Student: The binder covers a patch of Spirochaetales chorismate mutase rich in phenylalanine, lysine and arginine, much of it in loops.

The target sequence is: MFFKKLFAVRGAVCCENAKDDIEEKVSSLYKEILSKNRIKERDIISIQFTVTDDLDALNPAAALRRRKFATNIPLFCACEPEYPESLKKTIRVLIHFYGKQKPSPIYIFGAEVLRPDIFATKDLHHDT

The starting minibinder, 82 residues long, is: GKLTRKEYFEKAYAEQVEKLKKLSREELKKIVLELKEDYAGDDEAEEFSEEKFKAMSFDEAVKFLAKKIAEILAGQEFGPAN

This is the structural model for those sequences.
């Protein structure tokens, strides 16, 4: 990896607690992270997910496997801690990879509220 | 303070020219092939063909590689160009 550097990139998605919706939203998030950041699966070291406790219909790691993504990549999933005001129905991801450019995070389908510093185009005054 | 993306690129480019001009043509070819492999699956991989490398003078090859490496270094520091 002469011209590649170790990076980490975050992302998140909100979805309904239904197998098909989790599968679609997780797959969309993953594909968008890879395409927008020009990441190849061969350069990914690991993918770590968290899920909120209201999303138990399908493990997001299983969602990727069902779409035959990330077949040779270590996948890990944990419970997201719950706090007052924590965002509901949310799947978060952290990807470690080797790349040629600094990545940008992806927050879609309602998860944009987690990064008001990125998505603030209005008068957003967030307490979170 | 901090360098702009353009200043960073220009500094990196000059440093790479000085480094690369000390190499042999065979060492430059090895770098071209490594870059082609790193870009495999991307449109940019076509820029690193042996045919295009053979068509370059030594000076052209040094400048070509220095530009590409400096673009990578700037992308690692600042992200993709806007």
């Amino acid at each position: 990896m002469f011209f590649k550097k170790l990076f980490a990139v975050r992302g998140a998605v909100c979805c309904e607690n239904a197998k098909d919706d989790i599968e679609e939203k997780v797959s969309s998030l993953y594909k968008e992270i890879l395409s927008k950041n020009r990441i190849k699966e061969r350069d990914i070291i690991s993918i770590q997910f968290t899920v909120t406790d209201d999303l138990d219909a399908l493990n997001p790691a299983a969602a990727l496997r069902r779409r035959k993504f990330a077949t040779n990549i270590p996948l890990f999933c944990a419970c997201e801690p719950e706090y007052p005001e924590s965002l509901k129905k949310t799947i978060r991801v952290l990807i470690h990879f080797y790349g040629k450019q600094k990545p940008s995070p992806i927050y879609i389908f309602g998860a944009e509220v987690l990064r008001p510093d990125i998505f603030a185009t209005k008068d957003l005054h967030h307490d979170t | 303070g901090k360098l702009t993306r353009k200043e960073y690129f220009e500094k990196a480019y000059a440093e790479q020219v000085e480094k690369l001009k000390k190499l042999s043509r065979e060492e430059l070819k090895k770098i071209v092939l490594e870059l082609k492999e790193d870009y495999a699956g991307d449109d940019e991989a076509e820029e690193f063909s042996e045919e295009k490398f053979k068509a370059m003078s030594f000076d052209e090859a040094v400048k070509f590689l220095a530009k590409k490496i400096a673009e990578i270094l700037a992308g690692q520091e600042f992200g993709p160009a806007n």

How do they meet?

Tutor: The structures are models, so read every effect on binding as a prediction rather than a measurement. Binder I31 and L35 in helix 2, with I69 and I72 in helix 5, surround target F3. Binder D42 and E44 form salt bridges to target R38, while binder D38, G75 and Q76 make hydrogen bonds involving backbone atoms.

Student: What does the substitution D42→E do?

Tutor: The candidate ranks about the same, so the start remains the running best. This binder loop position keeps its salt bridges to target R38 and K40, and the longer glutamate also reaches K100, without evident benefit.

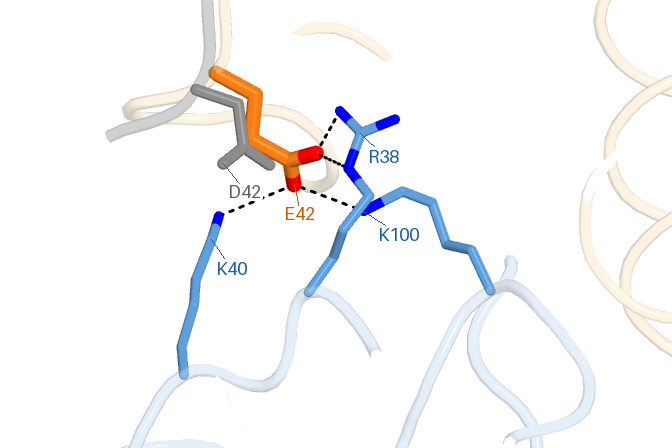
D42→E is shown beside target R38, K40 and K100, with the old side chain gray, the new one orange and target residues blue. Only one of the repeated predictions is pictured each time, with dashes for its possible hydrogen bonds; the text follows the consensus of the predictions, so the two can differ.

Student: And E34→F, A40→K and I72→E?

Tutor: That candidate comes out far behind in the prediction, with no reliable placement. Binder I72 originally rests against target F3 and K100. A charge beside that phenyl ring may be costly, though the three effects cannot be separated.

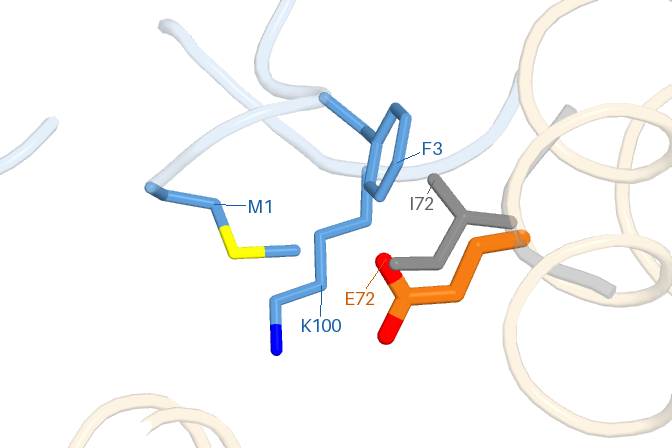
I72→E is shown with target M1, F3 and K100.

Student: How about E34→K, D42→S and I69→L?

Tutor: It is predicted to bind far worse, and its position is uncertain. Serine cannot replace binder D42's salt bridges, lysine adds positive charge near a basic surface, and leucine reshapes a contact with target F3. Any could contribute.

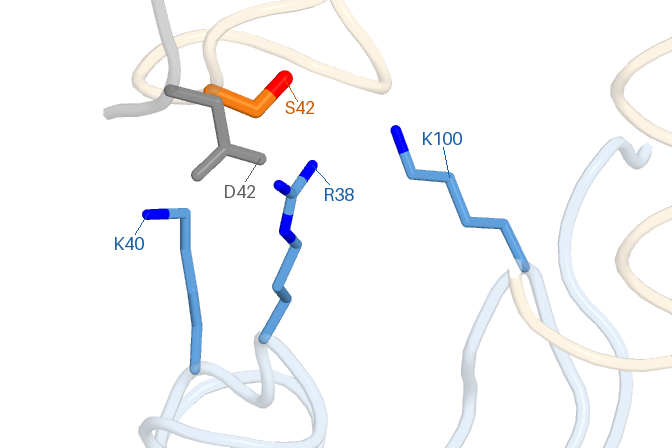
D42→S appears beside target R38, K40 and K100.

Student: What about V32→F, D42→E and L73→E?

Tutor: This ranks higher and becomes the running best. Binder E42 pairs with target R38, K40 and K100. Binder E37 gains a salt bridge to target R42, and binder D38 and A40 gain backbone hydrogen bonds to target K40. Positions 32 and 73 make no lasting target contact before or after, but since D42→E alone is neutral, one or both may help indirectly.

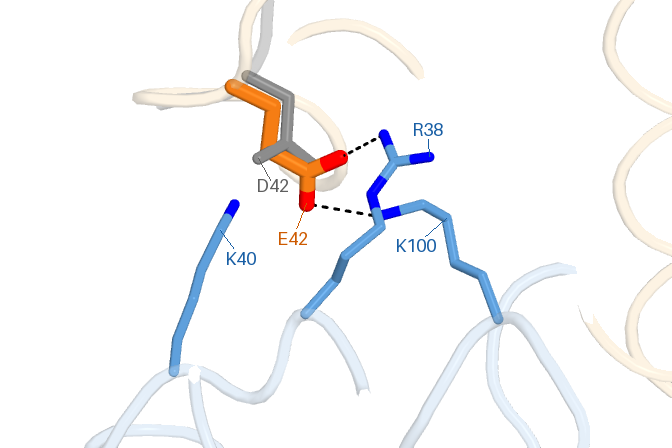
D42→E is drawn with target R38, K40 and K100.

Student: From there, what does Y39→Q do?

Tutor: It ranks far lower, with no dependable binding arrangement. Binder Y39, in helix 2, lies against target K100. Its ring probably gives the lysine's hydrocarbon chain a broad surface that glutamine cannot supply.

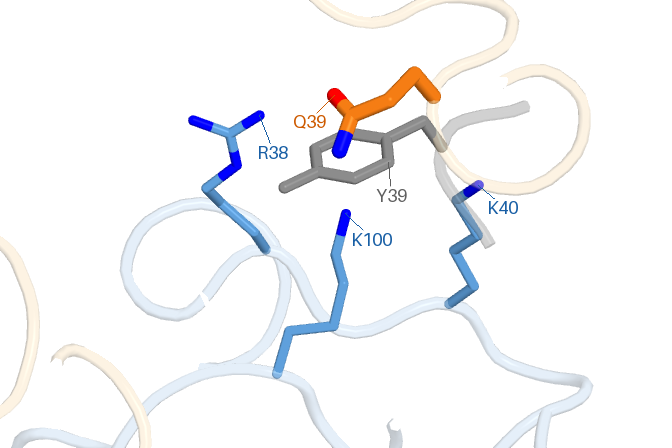
Y39→Q appears with target R38, K40 and K100.

Student: And E34→D, E37→K and E77→D?

Tutor: The candidate falls far behind in the prediction, leaving its contacts unclear. In the running best, binder E34 touches target F3 and binder E77 grazes target K102. Both get shorter, while the charge reversal at E37 could turn attraction to target R42 into repulsion.

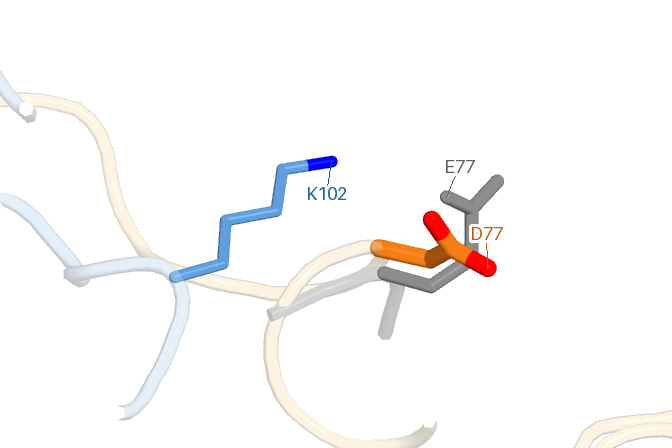
E77→D is overlaid on the earlier design's pose near target K102.

Student: What happens with E34→A, I72→V and E73→L?

Tutor: The modelled interface deteriorates. Binder position 34 shifts from target F3 to F2, V72 still meets target F3 and K100, and position 73 still lacks steady contact. Binder D38 and Q76 gain hydrogen bonds, but D38 loses its salt bridge to target K4, which may outweigh them.

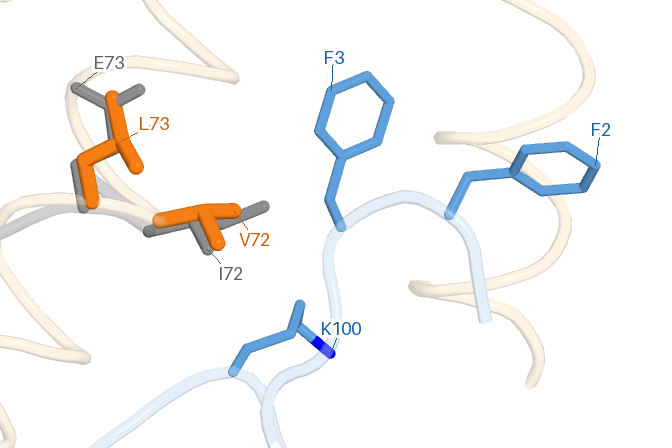
I72→V and E73→L are shown with target F2, F3 and K100.

Student: How do F9→Y, D43→P and A81→L fare?

Tutor: They come out ahead in the prediction, and all three join the running best. Binder P43 only brushes target R38, and positions 9 and 81 still have no consistent target contact. Proline might steady the start of helix 3, but the contacts do not explain the gain.

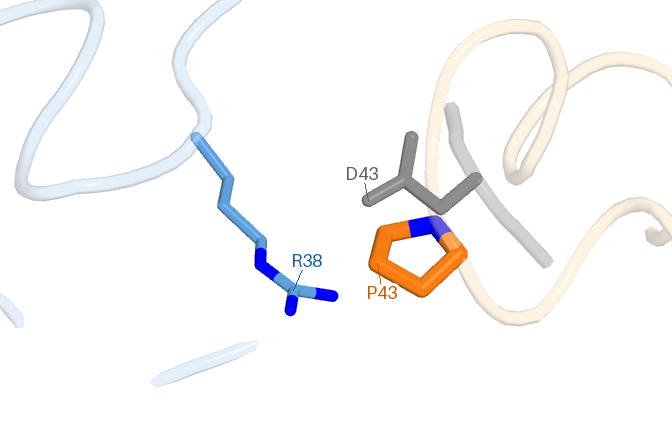
D43→P is drawn beside target R38.

Student: What about L35→V, D38→Q and I72→Y?

Tutor: Predicted binding is much worse, and no convincing complex emerges. Glutamine removes the charge that binder D38 pairs with target K4. Valine may fall short of target F3, and tyrosine may crowd target K100.

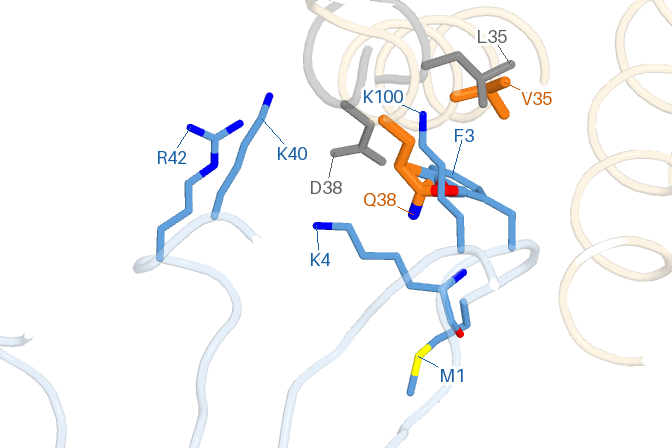
D38→Q and L35→V appear with target M1, F3, K4, K40, R42 and K100.

Student: And E37→I, Q76→E and E77→D?

Tutor: This candidate ranks far lower and cannot be placed reliably. Binder Q76 hydrogen-bonds to the backbone of target F3 and G99. Glutamate lacks glutamine's side-chain donor, a plausible cause, although binder E37's backbone bonds to target K40 and R42 may also suffer.

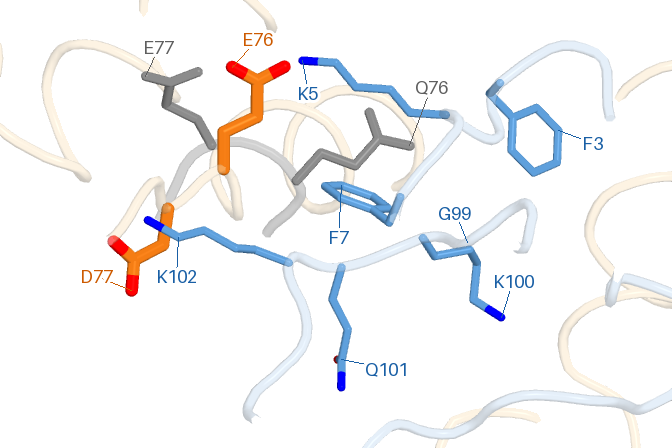
Q76→E and E77→D are overlaid on the earlier design's pose near target F3, K5, F7 and G99 through K102.

Student: What comes of E34→S, L35→F and D38→A?

Tutor: They land far behind in the prediction, with the new geometry unresolved. Binder E34 and L35 both lean on target F3, so resizing them may spoil the fit. Alanine also cannot keep D38's salt bridge to target K4.

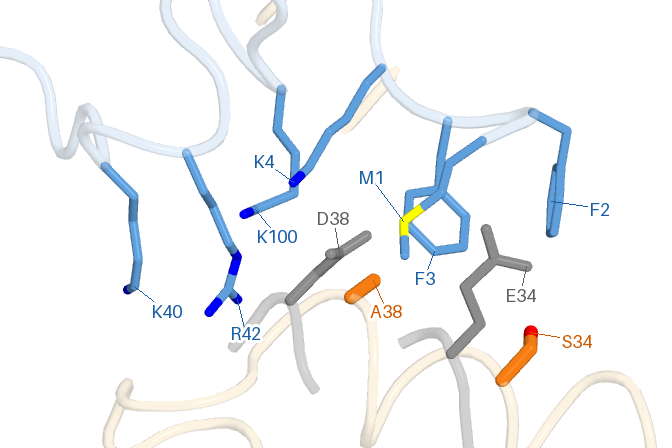
D38→A and E34→S are shown with target M1 through K4, K40, R42 and K100.

Student: Suppose the substitutions are D38→K, P43→W and G75→H?

Tutor: The candidate is predicted to bind far worse, without a trustworthy orientation. Lysine at binder position 38 could repel target K4. Tryptophan adds bulk near target R38, and histidine may obstruct the backbone hydrogen bond between binder G75 and target K102.

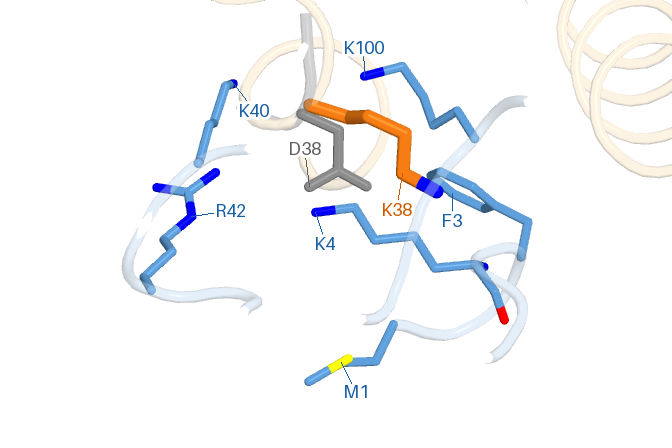
D38→K is overlaid on the earlier design's pose beside target M1, F3, K4, K40, R42 and K100.

Student: How about L35→Y, Q76→E and P80→N?

Tutor: It ranks much lower, and its contacts are uncertain. Q76→E again removes a hydrogen-bond donor, but it is not isolated: binder L35's contact with target F3 and binder P80's with target Q101 are also at stake.

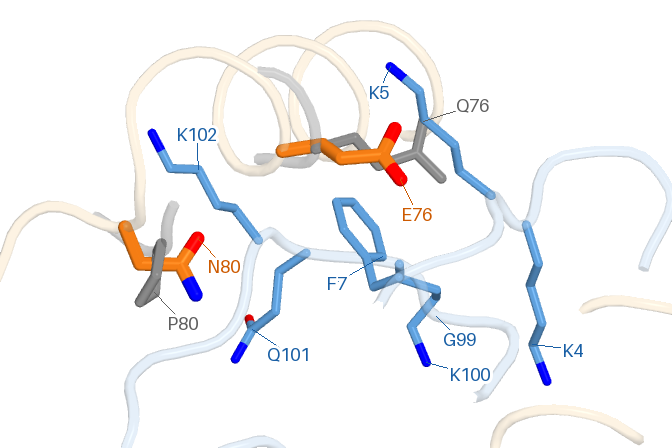
Q76→E and P80→N are overlaid on the earlier design's pose near target K4, K5, F7 and G99 through K102.

Student: And D38→E, Y39→M and E42→D?

Tutor: The modelled interface deteriorates sharply. Binder E38 keeps the salt bridge to target K4 but loses the backbone bond to K40, while binder M39 still touches target K100. The shorter binder D42 holds target K100 but loses R38, and binder E37 loses its backbone bond to target R42. Reach and shape seem to matter even when charge is preserved.

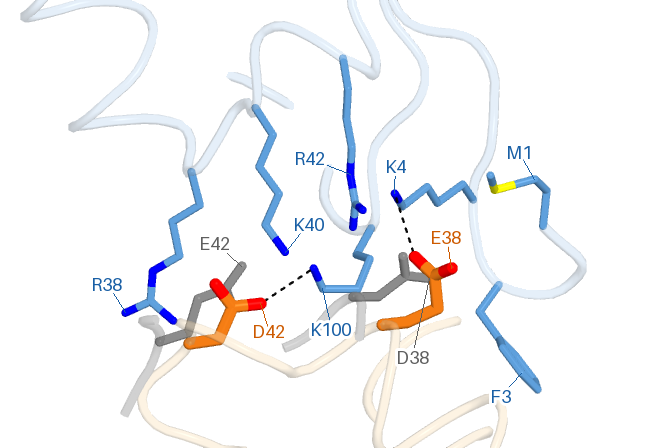
D38→E and E42→D appear with target M1, F3, K4, R38, K40, R42 and K100.

Student: What does K29→E do?

Tutor: It is predicted to bind better and becomes the running best. Neither side chain at this helix 2 position steadily contacts the target. Elsewhere, binder I31 gains contact with target F2, and binder E37 loses its backbone bond to target R42. Binder D38 trades packing against target K4 and a backbone bond to K100 for a K100 salt bridge, while nearing the like-charged target D43. A more negative binder may suit this basic patch, but these mixed changes do not settle the cause.

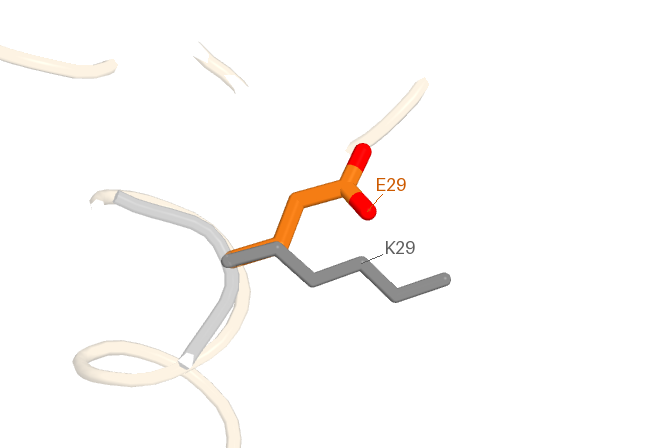
K29→E is shown with no target residue close enough to draw.

Student: What about I72→E, G75→D and P80→K?

Tutor: That comes out far behind in the prediction, with no credible placement. Charges replace binder residues that meet target F3 and K100 through K102. Extra acid apparently is no automatic benefit, perhaps because these sites need nonpolar contact or close backbone approach.

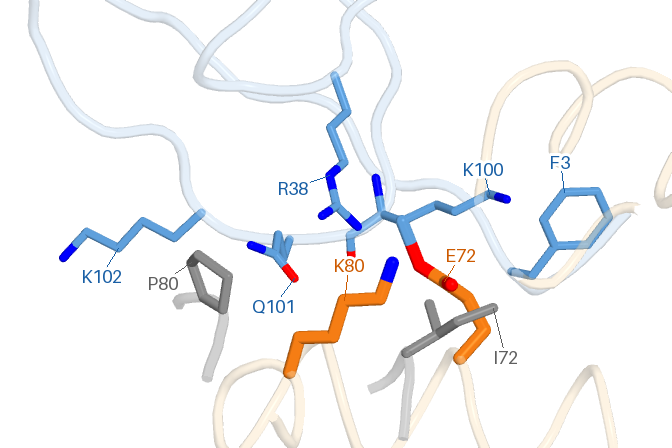
I72→E and P80→K are drawn with target F3, R38, K100, Q101 and K102.

Student: And A40→V, I69→T and I72→T?

Tutor: This ranks far lower, with no clear binding mode. Binder I69 covers target F2, and I72 covers F3 and K100, so smaller, more polar threonines probably weaken the hydrophobic packing. Valine also enlarges a binder loop residue that only skims target K40.

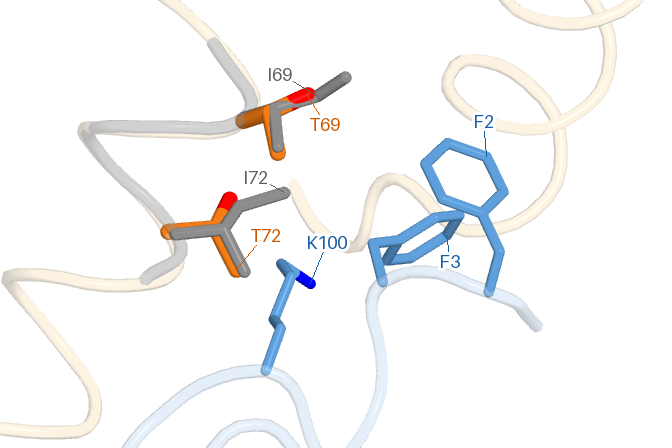
I72→T and I69→T are overlaid on the earlier design's pose beside target F2, F3 and K100.

Student: Which design is best overall?

Tutor: The one carrying F9→Y, K29→E, V32→F, D42→E, D43→P, L73→E and A81→L. It ranks far higher than the start, and its interface is predicted with confidence.

Its sequence is: GKLTRKEYYEKAYAEQVEKLKKLSREELEKIFLELKEDYAGEPEAEEFSEEKFKAMSFDEAVKFLAKKIAEIEAGQEFGPLN

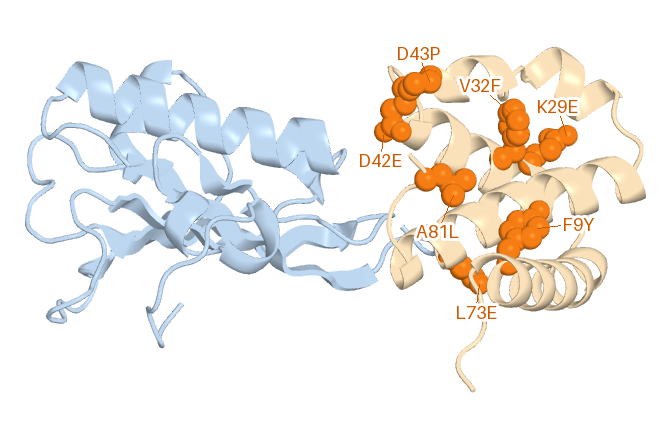
The final complex shows the target in pale blue and the binder in pale orange, with side chains that differ from the start as orange spheres.

Student: So what does this target want from a binder?

Tutor: The predictions favor hydrophobic side chains at binder positions 31, 35, 69 and 72 around target F2 and F3, and tyrosine at 39 against target K100. They favor acids facing the basic residues: binder D38 for target K4 and K100, binder E42 for target R38, K40 and K100, and binder E44 for target R38. A small G75 and a hydrogen-bond-donating Q76 suit the target's backbone, with binder P80 resting on target Q101. Changes outside the contact surface can also help, as K29→E suggests.

The predictions disfavor polar replacements in the hydrophobic cluster, lysines facing the basic patch, larger residues at 75, and replacing D38, Y39 or Q76. Of those warnings, only Y39→Q rests on a lone substitution; the others are inferred from combinations.